Antibody variants against the Homer 1 WH1 domain

An exposed tryptophan, with two phenylalanines nearby, marks the site studied here on the WH1 domain of human Homer protein homolog 1. The binder is an antibody Fv, and each candidate is a single edit of the parent sequence, the best design at that point. All structures, and all gains, losses and neutral effects, are computational estimates rather than measurements.

Target: MGEQPIFSTRAHVFQIDPNTKKNWVPTSKHAVTVSYFYDSTRNVYRIISLDGSKAIINSTITPNMTFTKTSQKFGQWADSRANTVYGLGFSSEHHLSKFAEKFQEFKEAA

Starting design: VH: QVQLVQSGAEVKKPGASVKVSCKASGYNIETSPVNWMRQAPGQGLEWMGWIFHLIGDITYADKFQGRVTFTLDTSISTAYMELSRLRSDDTAVYYCARLDLLHGVLDYWGQGTLVTVSS VL: DVVMTQSPLSLPVTLGQPASISCRSSQSLLANDGNNRLHWYLQKPGQSPQLLIYLASNRHSGVPDRFSGSGSGTDFTLKISRVEAEDVGVYYCMQGTQTPHTFGQGTKLEIK

Computed backbone of the complex, before any changes:
């Protein structure tokens, strides 16, 4: 069976600049699909985003992660394994809030 | 080094419009919100809203909704605030500032632009 | 909207003495990442505001260590251990948790 996303949305993707660790760097020029997946082999939830064939997000949700809204349309989470902070810019407050709800839901299910 | 440089002081009559510029250097103006604040003489700071150009987020404080417009010209790294239908109580120093989204802090401010509205 | 309330609004201080400024928010400023999104600014006479303290307790680059911030949730304090002449101006707290971002009324610090 192929993996199917359990929730998908569209957002601009950012990462913290590894050199300054203060500035956001867009990793996508346009909004891209960002999806939650369930990995039944490892019993974990993942956030995955592709830009073409390139994975620009491949993040496993862990119990110590938090998704923080820093504006009405922008949210972020730190991924210590990837040694980065991911940022997502949404087209609406509703889409941001829905993404944040799912993050908390899957964090608690893990 | 991050720097925000604003246009010079303006004198306007009631009913006119004013457009203040804010030129950014030392970072990509598109990837962080440019905030606008004002400070009436002898008064505190009032947030007017922001423009986060890359994601298309323009937010106006309710008080200014319908009278203020934020725009950005990426080719010259410049943000603009236009306030229309000016009244005498719009007399203030207007500031632009960058919001550091990581911390939610206005970390760099322009020097301010005095706008005087008098008949 | 999150209401930010500062006290005192006027703070005359003798040179070399400590000063303390209170900021209270109508809602908790503690984010789910453990940071309080409360910031302090100084506006010196004739100048634009400059960042002093971010996330309640972190000094911005170049800020002397006589400035310190503390507090969590809804109650925050800025302290100056020994006031110097260059500290004169108006101090503002600001919340960065949600729009509209809001400021306290300001505390005017003067040397008496």
């Amino acid at each position: 069976m192929g993996e199917q996303p359990i929730f998908s949305t569209r957002a601009h993707v950012f990462q913290i600049d590894p050199n300054t660790k203060k500035n956001w760097v867009p990793t996508s020029k346009h909004a891209v699909t960002v999806s939650y997946f369930y990995d039944s082999t490892r019993n974990v939830y993942r956030i995955i985003s592709l830009d073409g064939s390139k994975a620009i997000i491949n993040s496993t949700i862990t119990p110590n992660m938090t998704f923080t809204k820093t504006s009405q349309k922008f949210g972020q989470w730190a991924d210590s394994r990837a040694n980065t902070v991911y940022g997502l810019g949404f087209s609406s407050e509703h889409h941001l809030s829905k993404f944040a709800e799912k993050f908390q839901e899957f964090k608690e299910a893990a | 080094q991050v720097q925000l440089v604003q246009s010079g002081a303006e004198v306007k009559k009631p009913g006119a419009s004013v457009k203040v510029s804010c030129k950014a250097s030392g970072y990509n103006i598109e990837t962080s919100p440019v905030n606008w604040m004002r400070q009436a003489p002898g008064q505190g700071l009032e947030w007017m809203g922001w423009i986060f150009h890359l994601i298309g987020d323009i937010t106006y404080a309710d008080k200014f909704q319908g009278r203020v417009t934020f725009t950005l010209d990426t080719s010259i790294s410049t943000a603009y605030m236009e306030l229309s239908r000016l009244r005498s109580d719009d007399t203030a120093v207007y500031y632009c500032a960058r919001l550091d989204l990581l911390h939610g802090v206005l970390d760099y401010w322009g020097q301010g632009t005095l706008v005087t509205v008098s008949s | 909207d999150v209401v930010m309330t500062q006290s005192p609004l006027s703070l005359p201080v003798t040179l070399g003495q400590p000063a303390s400024i209170s900021c209270r928010s109508s809602q908790s400023l503690l984010a789910n990442d453990g940071n309080n999104r409360l910031h302090w600014y100084l506006q010196k006479p004739g100048q634009s505001p400059q960042l002093l303290i971010y996330l309640a307790s972190n000094r911005h680059s170049g800020v002397p260590d006589r400035f310190s911030g503390s507090g969590s949730g809804t109650d925050f304090t800025l302290k100056i251990s020994r006031v110097e002449a260059e500290d004169v101006g108006v101090y503002y707290c600001m919340q960065g948790t949600q729009t509209p971002h809001t400021f306290g009324q300001g505390t005017k610090l003067e040397i008496k």

Numbering runs sequentially along each chain and follows no antibody scheme. Binder residues are labelled heavy or light, and unlabelled residues belong to the target. At the start, heavy CDR2 lies over F14 and F74, heavy CDR3 reaches I16, T70 and Q76, and the light chain meets the loop from T66 to Q72.

The first candidate is heavy L102->V, in CDR3, where leucine rests on I16 and its backbone hydrogen bonds to Q76. Predicted binding stays level. Valine keeps both contacts and adds W24, but neighbouring binder residues lose a salt bridge to K73 and a hydrogen bond to T70, so gains and losses may cancel.

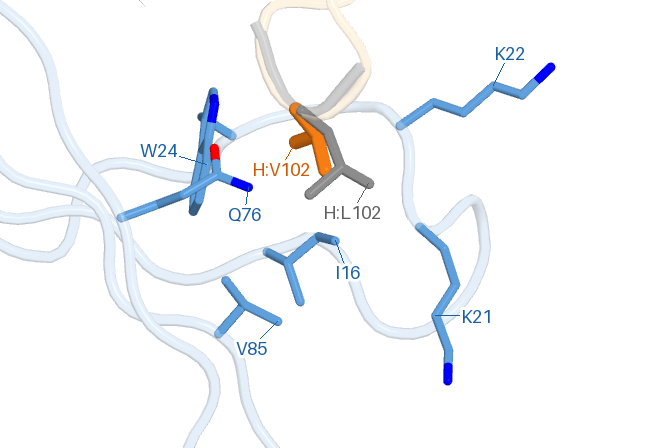
Heavy L102->V near I16, W24 and Q76, with the old side chain gray, the new one orange and target residues blue. Dashes in these pictures mark polar contacts in a single prediction; only those that persist from model to model count as bonds in the text.

Heavy L101->T replaces the adjacent leucine, which sits against F74 and bonds through its backbone to T70. The edit probably compromises predicted binding. Threonine gives up both contacts for a hydrogen bond to W24, and a small polar side chain may cover this aromatic surface less well.

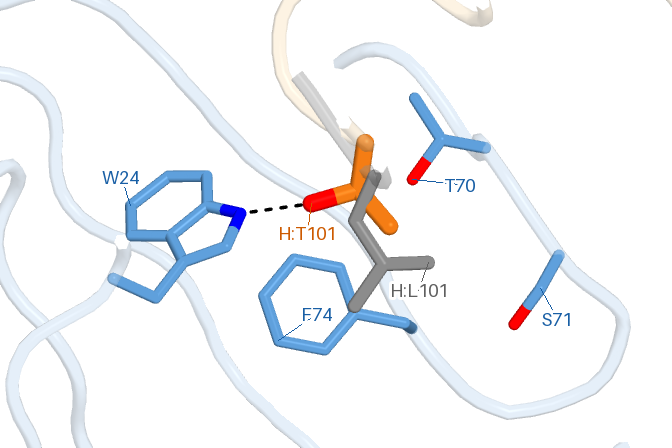
Heavy L101->T among target W24, T70 and F74.

Heavy R98->Y changes an arginine at the base of CDR3 that only grazes N23. It has no appreciable effect on computed binding. Tyrosine makes no lasting target contact, which suggests that the position contributes little in this parent sequence.

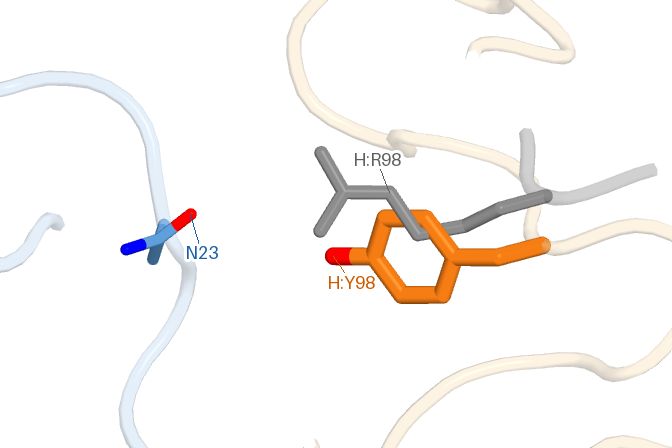
Heavy R98->Y beside target N23.

Heavy T59->H alters a CDR2 threonine in marginal contact with Q72. No effect on affinity is expected. Histidine stays just as peripheral, so its ring apparently adds little.

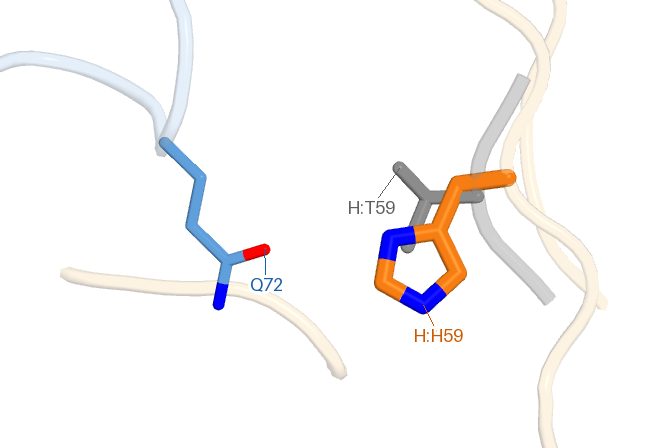
Heavy T59->H beside target Q72.

Heavy L102->M returns to the leucine that meets I16 and Q76. Modelled binding resembles that of the parent sequence. Methionine touches I16 and V85, while the backbone bond to Q76 is lost. Leucine, valine and methionine all reach I16, so the position seems to accept several nonpolar shapes.

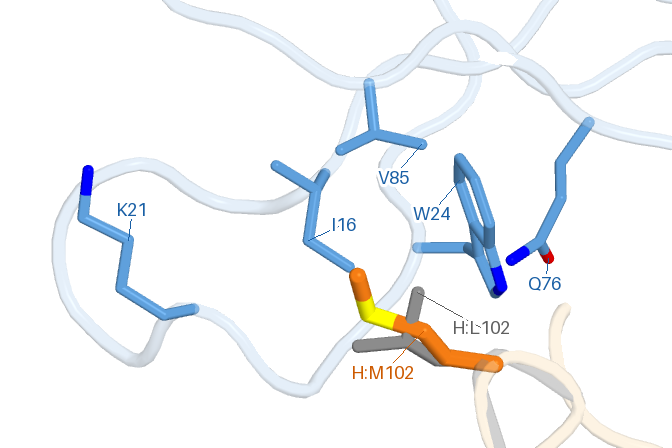
Heavy L102->M near target I16, Q76 and V85.

Heavy P33->S removes a CDR1 proline that has no persistent contact with the target. The change is predicted to be neutral. Serine does not engage the target either, and new contacts from heavy W50 and heavy T59 to Q72 bring no evident benefit.

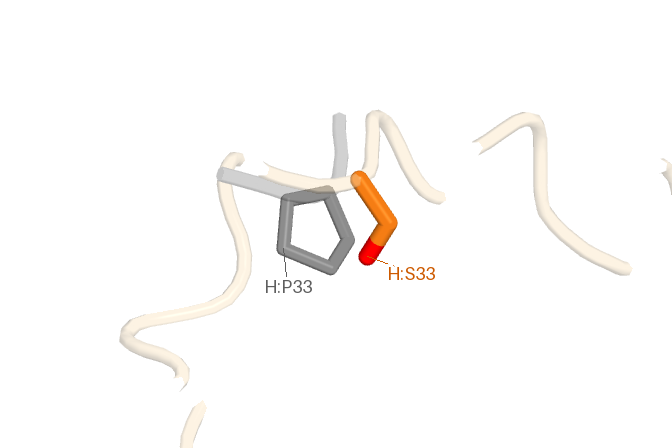
Heavy P33->S, with no target residue close enough to be drawn.

Heavy L101->I substitutes an isomer for the leucine at F74 and T70. Predicted binding drops sharply. The complex can no longer be placed reliably, so contacts cannot explain the loss. Isoleucine, like threonine, branches next to the backbone, which may fit poorly here.

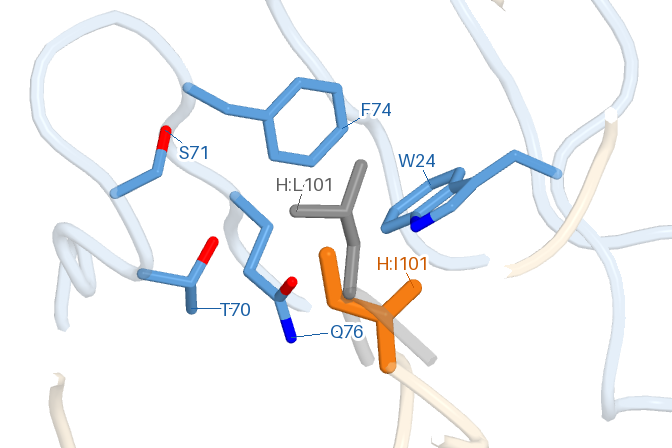
Heavy L101->I with target W24, T70, F74 and Q76.

Heavy D57->Y replaces the CDR2 aspartate that lies against K73 and forms a salt bridge with it. The edit appears to compromise modelled binding severely. No dependable binding arrangement emerges. Losing the negative charge and adding a bulky ring beside the lysine are both plausible causes.

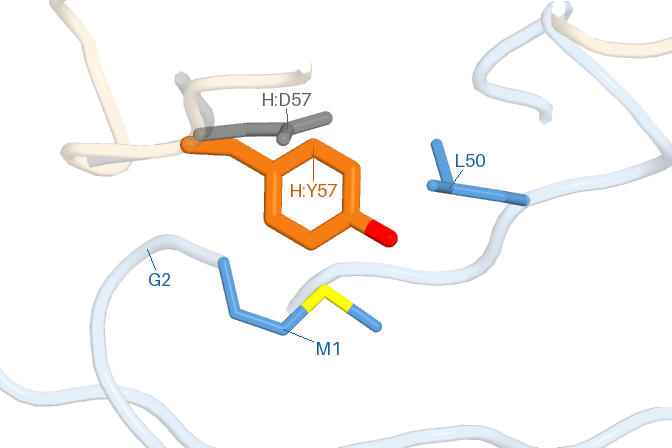
Heavy D57->Y, with the old binder laid onto the new pose near target M1, G2 and L50.

Light N32->L changes a CDR1 asparagine that touches T66 and hydrogen bonds to the backbone of F67. It weakens predicted binding. Leucine retains T66 but cannot make the hydrogen bond, and heavy F52 loses contact with F74. A nonpolar side chain probably suits this polar edge poorly.

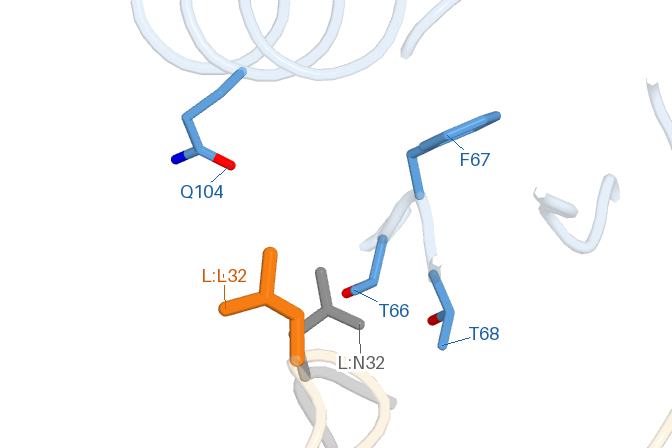
Light N32->L beside target T66, F67 and T68.

Heavy L101->Y puts an aromatic ring in place of the leucine that meets F74 and T70. The expected effect on affinity is strongly detrimental. The binder's position becomes uncertain, possibly because the ring is too large. With the threonine and isoleucine results, this points to a preference for leucine's particular shape.

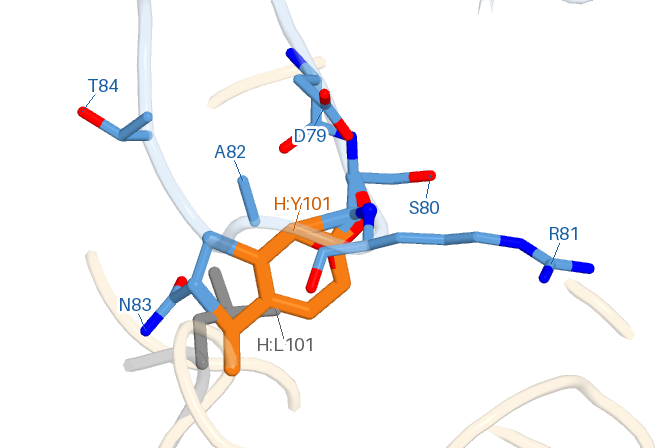
Heavy L101->Y, with the old binder laid onto the new pose near target D79 to T84.

Light D33->Y exchanges the CDR1 aspartate that rests against T68. Computed binding trails that of the parent sequence by a wide margin. The resulting pose is too uncertain to interpret, although a large ring may be hard to accommodate against this target loop.

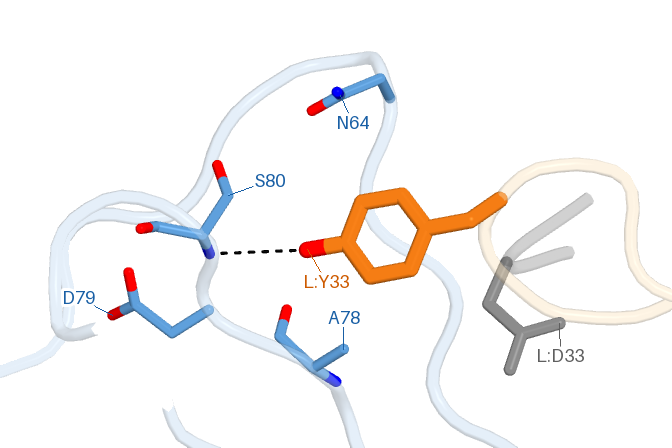
Light D33->Y, with the old binder laid onto the new pose near target N64, A78, D79 and S80.

Light N32->S shortens the asparagine that contacts T66 and F67. This is a neutral change for predicted binding. Serine loses both contacts and only brushes K69, but light D33 and heavy T31 gain hydrogen bonds to the backbones of K69 and W24, respectively. These may compensate, and a small polar residue seems acceptable where leucine is not.

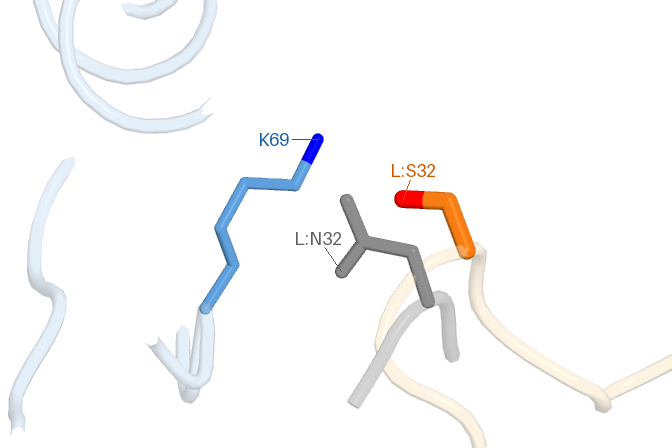
Light N32->S, with the old binder laid onto the new pose near target K69.

Heavy L54->Y enlarges a CDR2 leucine that lies on F14 and P26. Predicted binding rises substantially, and this candidate becomes the parent sequence. Tyrosine keeps both contacts, extends to H12 and hydrogen bonds to the backbone of S28, while heavy T31 gains contact with F14. The likely advantage is that one side chain both covers this ring-rich patch and satisfies a polar group at its rim.

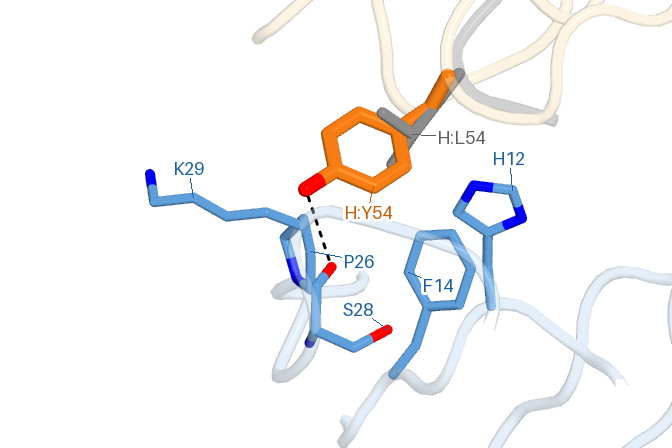
Heavy L54->Y among target H12, F14, P26 and S28.

Heavy G104->V adds a side chain to a CDR3 glycine that scarcely reaches T70. It improves modelled binding and is carried forward with heavy Y54. Valine and heavy L101 now both press against T70, and heavy D100 meets K22, although the backbone bond from heavy L101 to T70 is lost. Filling space beside T70 probably outweighs that loss.

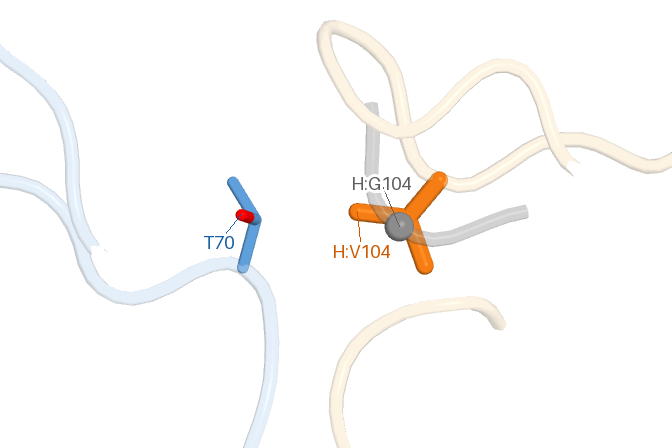
Heavy G104->V beside target T70.

Light H60->E changes a CDR2 histidine at the limit of contact with K22. No effect on affinity is expected, and the edit is not kept. Glutamate does form a salt bridge with K22, but an ion pair at the edge of an interface may barely repay the cost of displacing water.

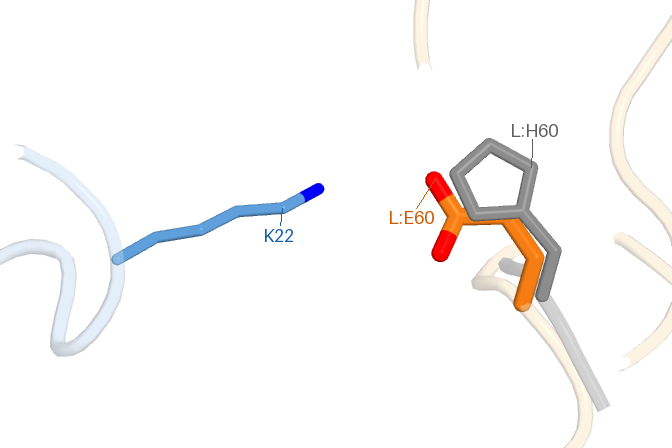
Light H60->E beside target K22.

Heavy T31->V swaps a hydroxyl for a methyl group on a CDR1 residue that touches P26. Predicted binding is close to that of the parent sequence, which stays in place. Valine contacts both F14 and P26, but heavy F52 loses F14, so the packing may simply be redistributed.

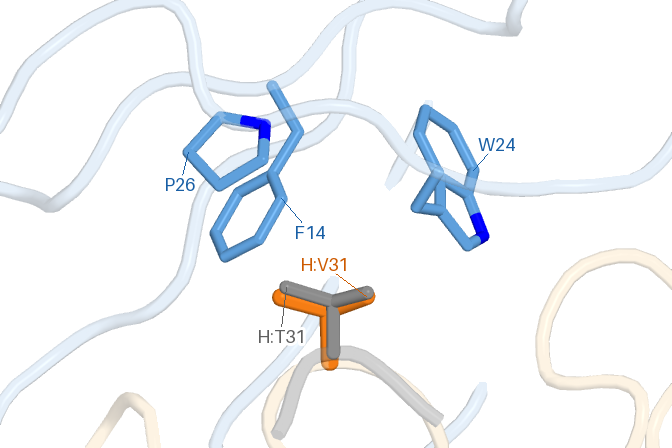
Heavy T31->V near target F14, W24 and P26.

Heavy R98->Y is now made in the parent sequence carrying heavy Y54 and heavy V104, where the arginine sits near the like charge of K22. Here it is a setback for computed binding. Tyrosine removes that charge pairing and hydrogen bonds to N23, so the contacts do not explain the result. The earlier neutral outcome shows that an edit's effect can depend on the surrounding sequence.

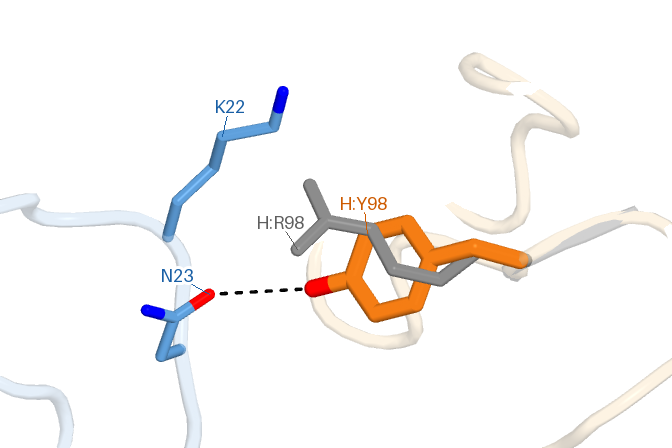
Heavy R98->Y near target K22 and N23.

Heavy D57->E lengthens the aspartate, which in this parent sequence rests against K73. The edit appears to boost predicted binding slightly and is kept. Glutamate stays on K73 and adds hydrogen bonds to S71 and the backbone of Q72. Heavy I55 also reaches F74, and heavy L101 regains its bond to T70. The extra methylene probably brings the acid within reach of the loop without tyrosine's bulk.

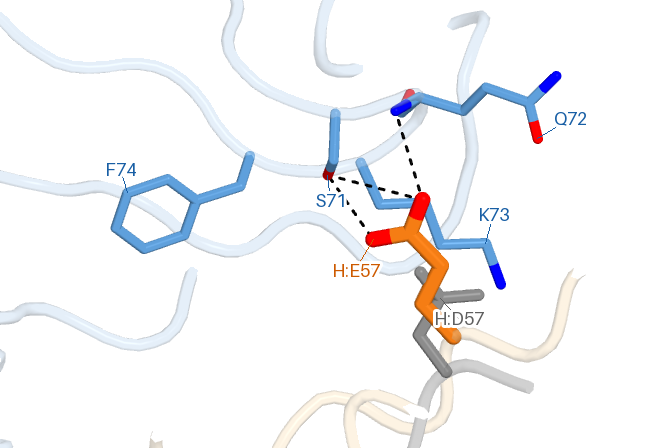
Heavy D57->E beside target S71, Q72, K73 and F74.

The best design overall combines heavy L54->Y, heavy G104->V and heavy D57->E, and is predicted to bind far better than the start.

Final design: VH: QVQLVQSGAEVKKPGASVKVSCKASGYNIETSPVNWMRQAPGQGLEWMGWIFHYIGEITYADKFQGRVTFTLDTSISTAYMELSRLRSDDTAVYYCARLDLLHVVLDYWGQGTLVTVSS VL: DVVMTQSPLSLPVTLGQPASISCRSSQSLLANDGNNRLHWYLQKPGQSPQLLIYLASNRHSGVPDRFSGSGSGTDFTLKISRVEAEDVGVYYCMQGTQTPHTFGQGTKLEIK

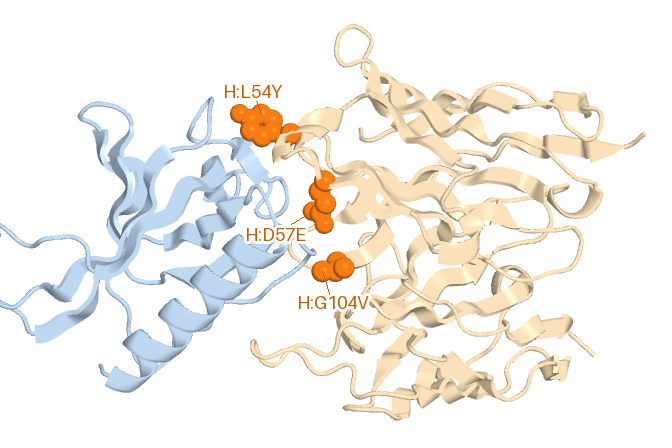
The whole final complex, with the target pale blue, the binder pale orange and the side chains that differ from the start as orange spheres.

The predictions favor a binder that covers the target's aromatic surface with well-fitted nonpolar groups and meets its loops with polar ones. Heavy CDR2 carries much of this interface: tyrosine at heavy 54 spans H12, F14 and P26 and bonds to the S28 backbone, while heavy F52 and heavy I55, neither of them varied, cover F14 and F74. In heavy CDR3, leucine is preferred at heavy 101 against W24, T70 and F74, and valine does better than glycine at heavy 104 beside T70. Heavy 102 accepts leucine, valine or methionine against I16. Along the T66 to K73 loop, the favored residues are an acid at heavy 57, with glutamate slightly ahead, a small polar residue at light 32, and aspartate over tyrosine at light 33.

The predictions argue against tyrosine at heavy 57, heavy 101 or light 33, isoleucine and probably threonine at heavy 101, and leucine at light 32. They also disfavor tyrosine at heavy 98 once heavy Y54 and heavy V104 are present. An added contact at the periphery, even a salt bridge to K22, is not by itself enough to raise predicted affinity.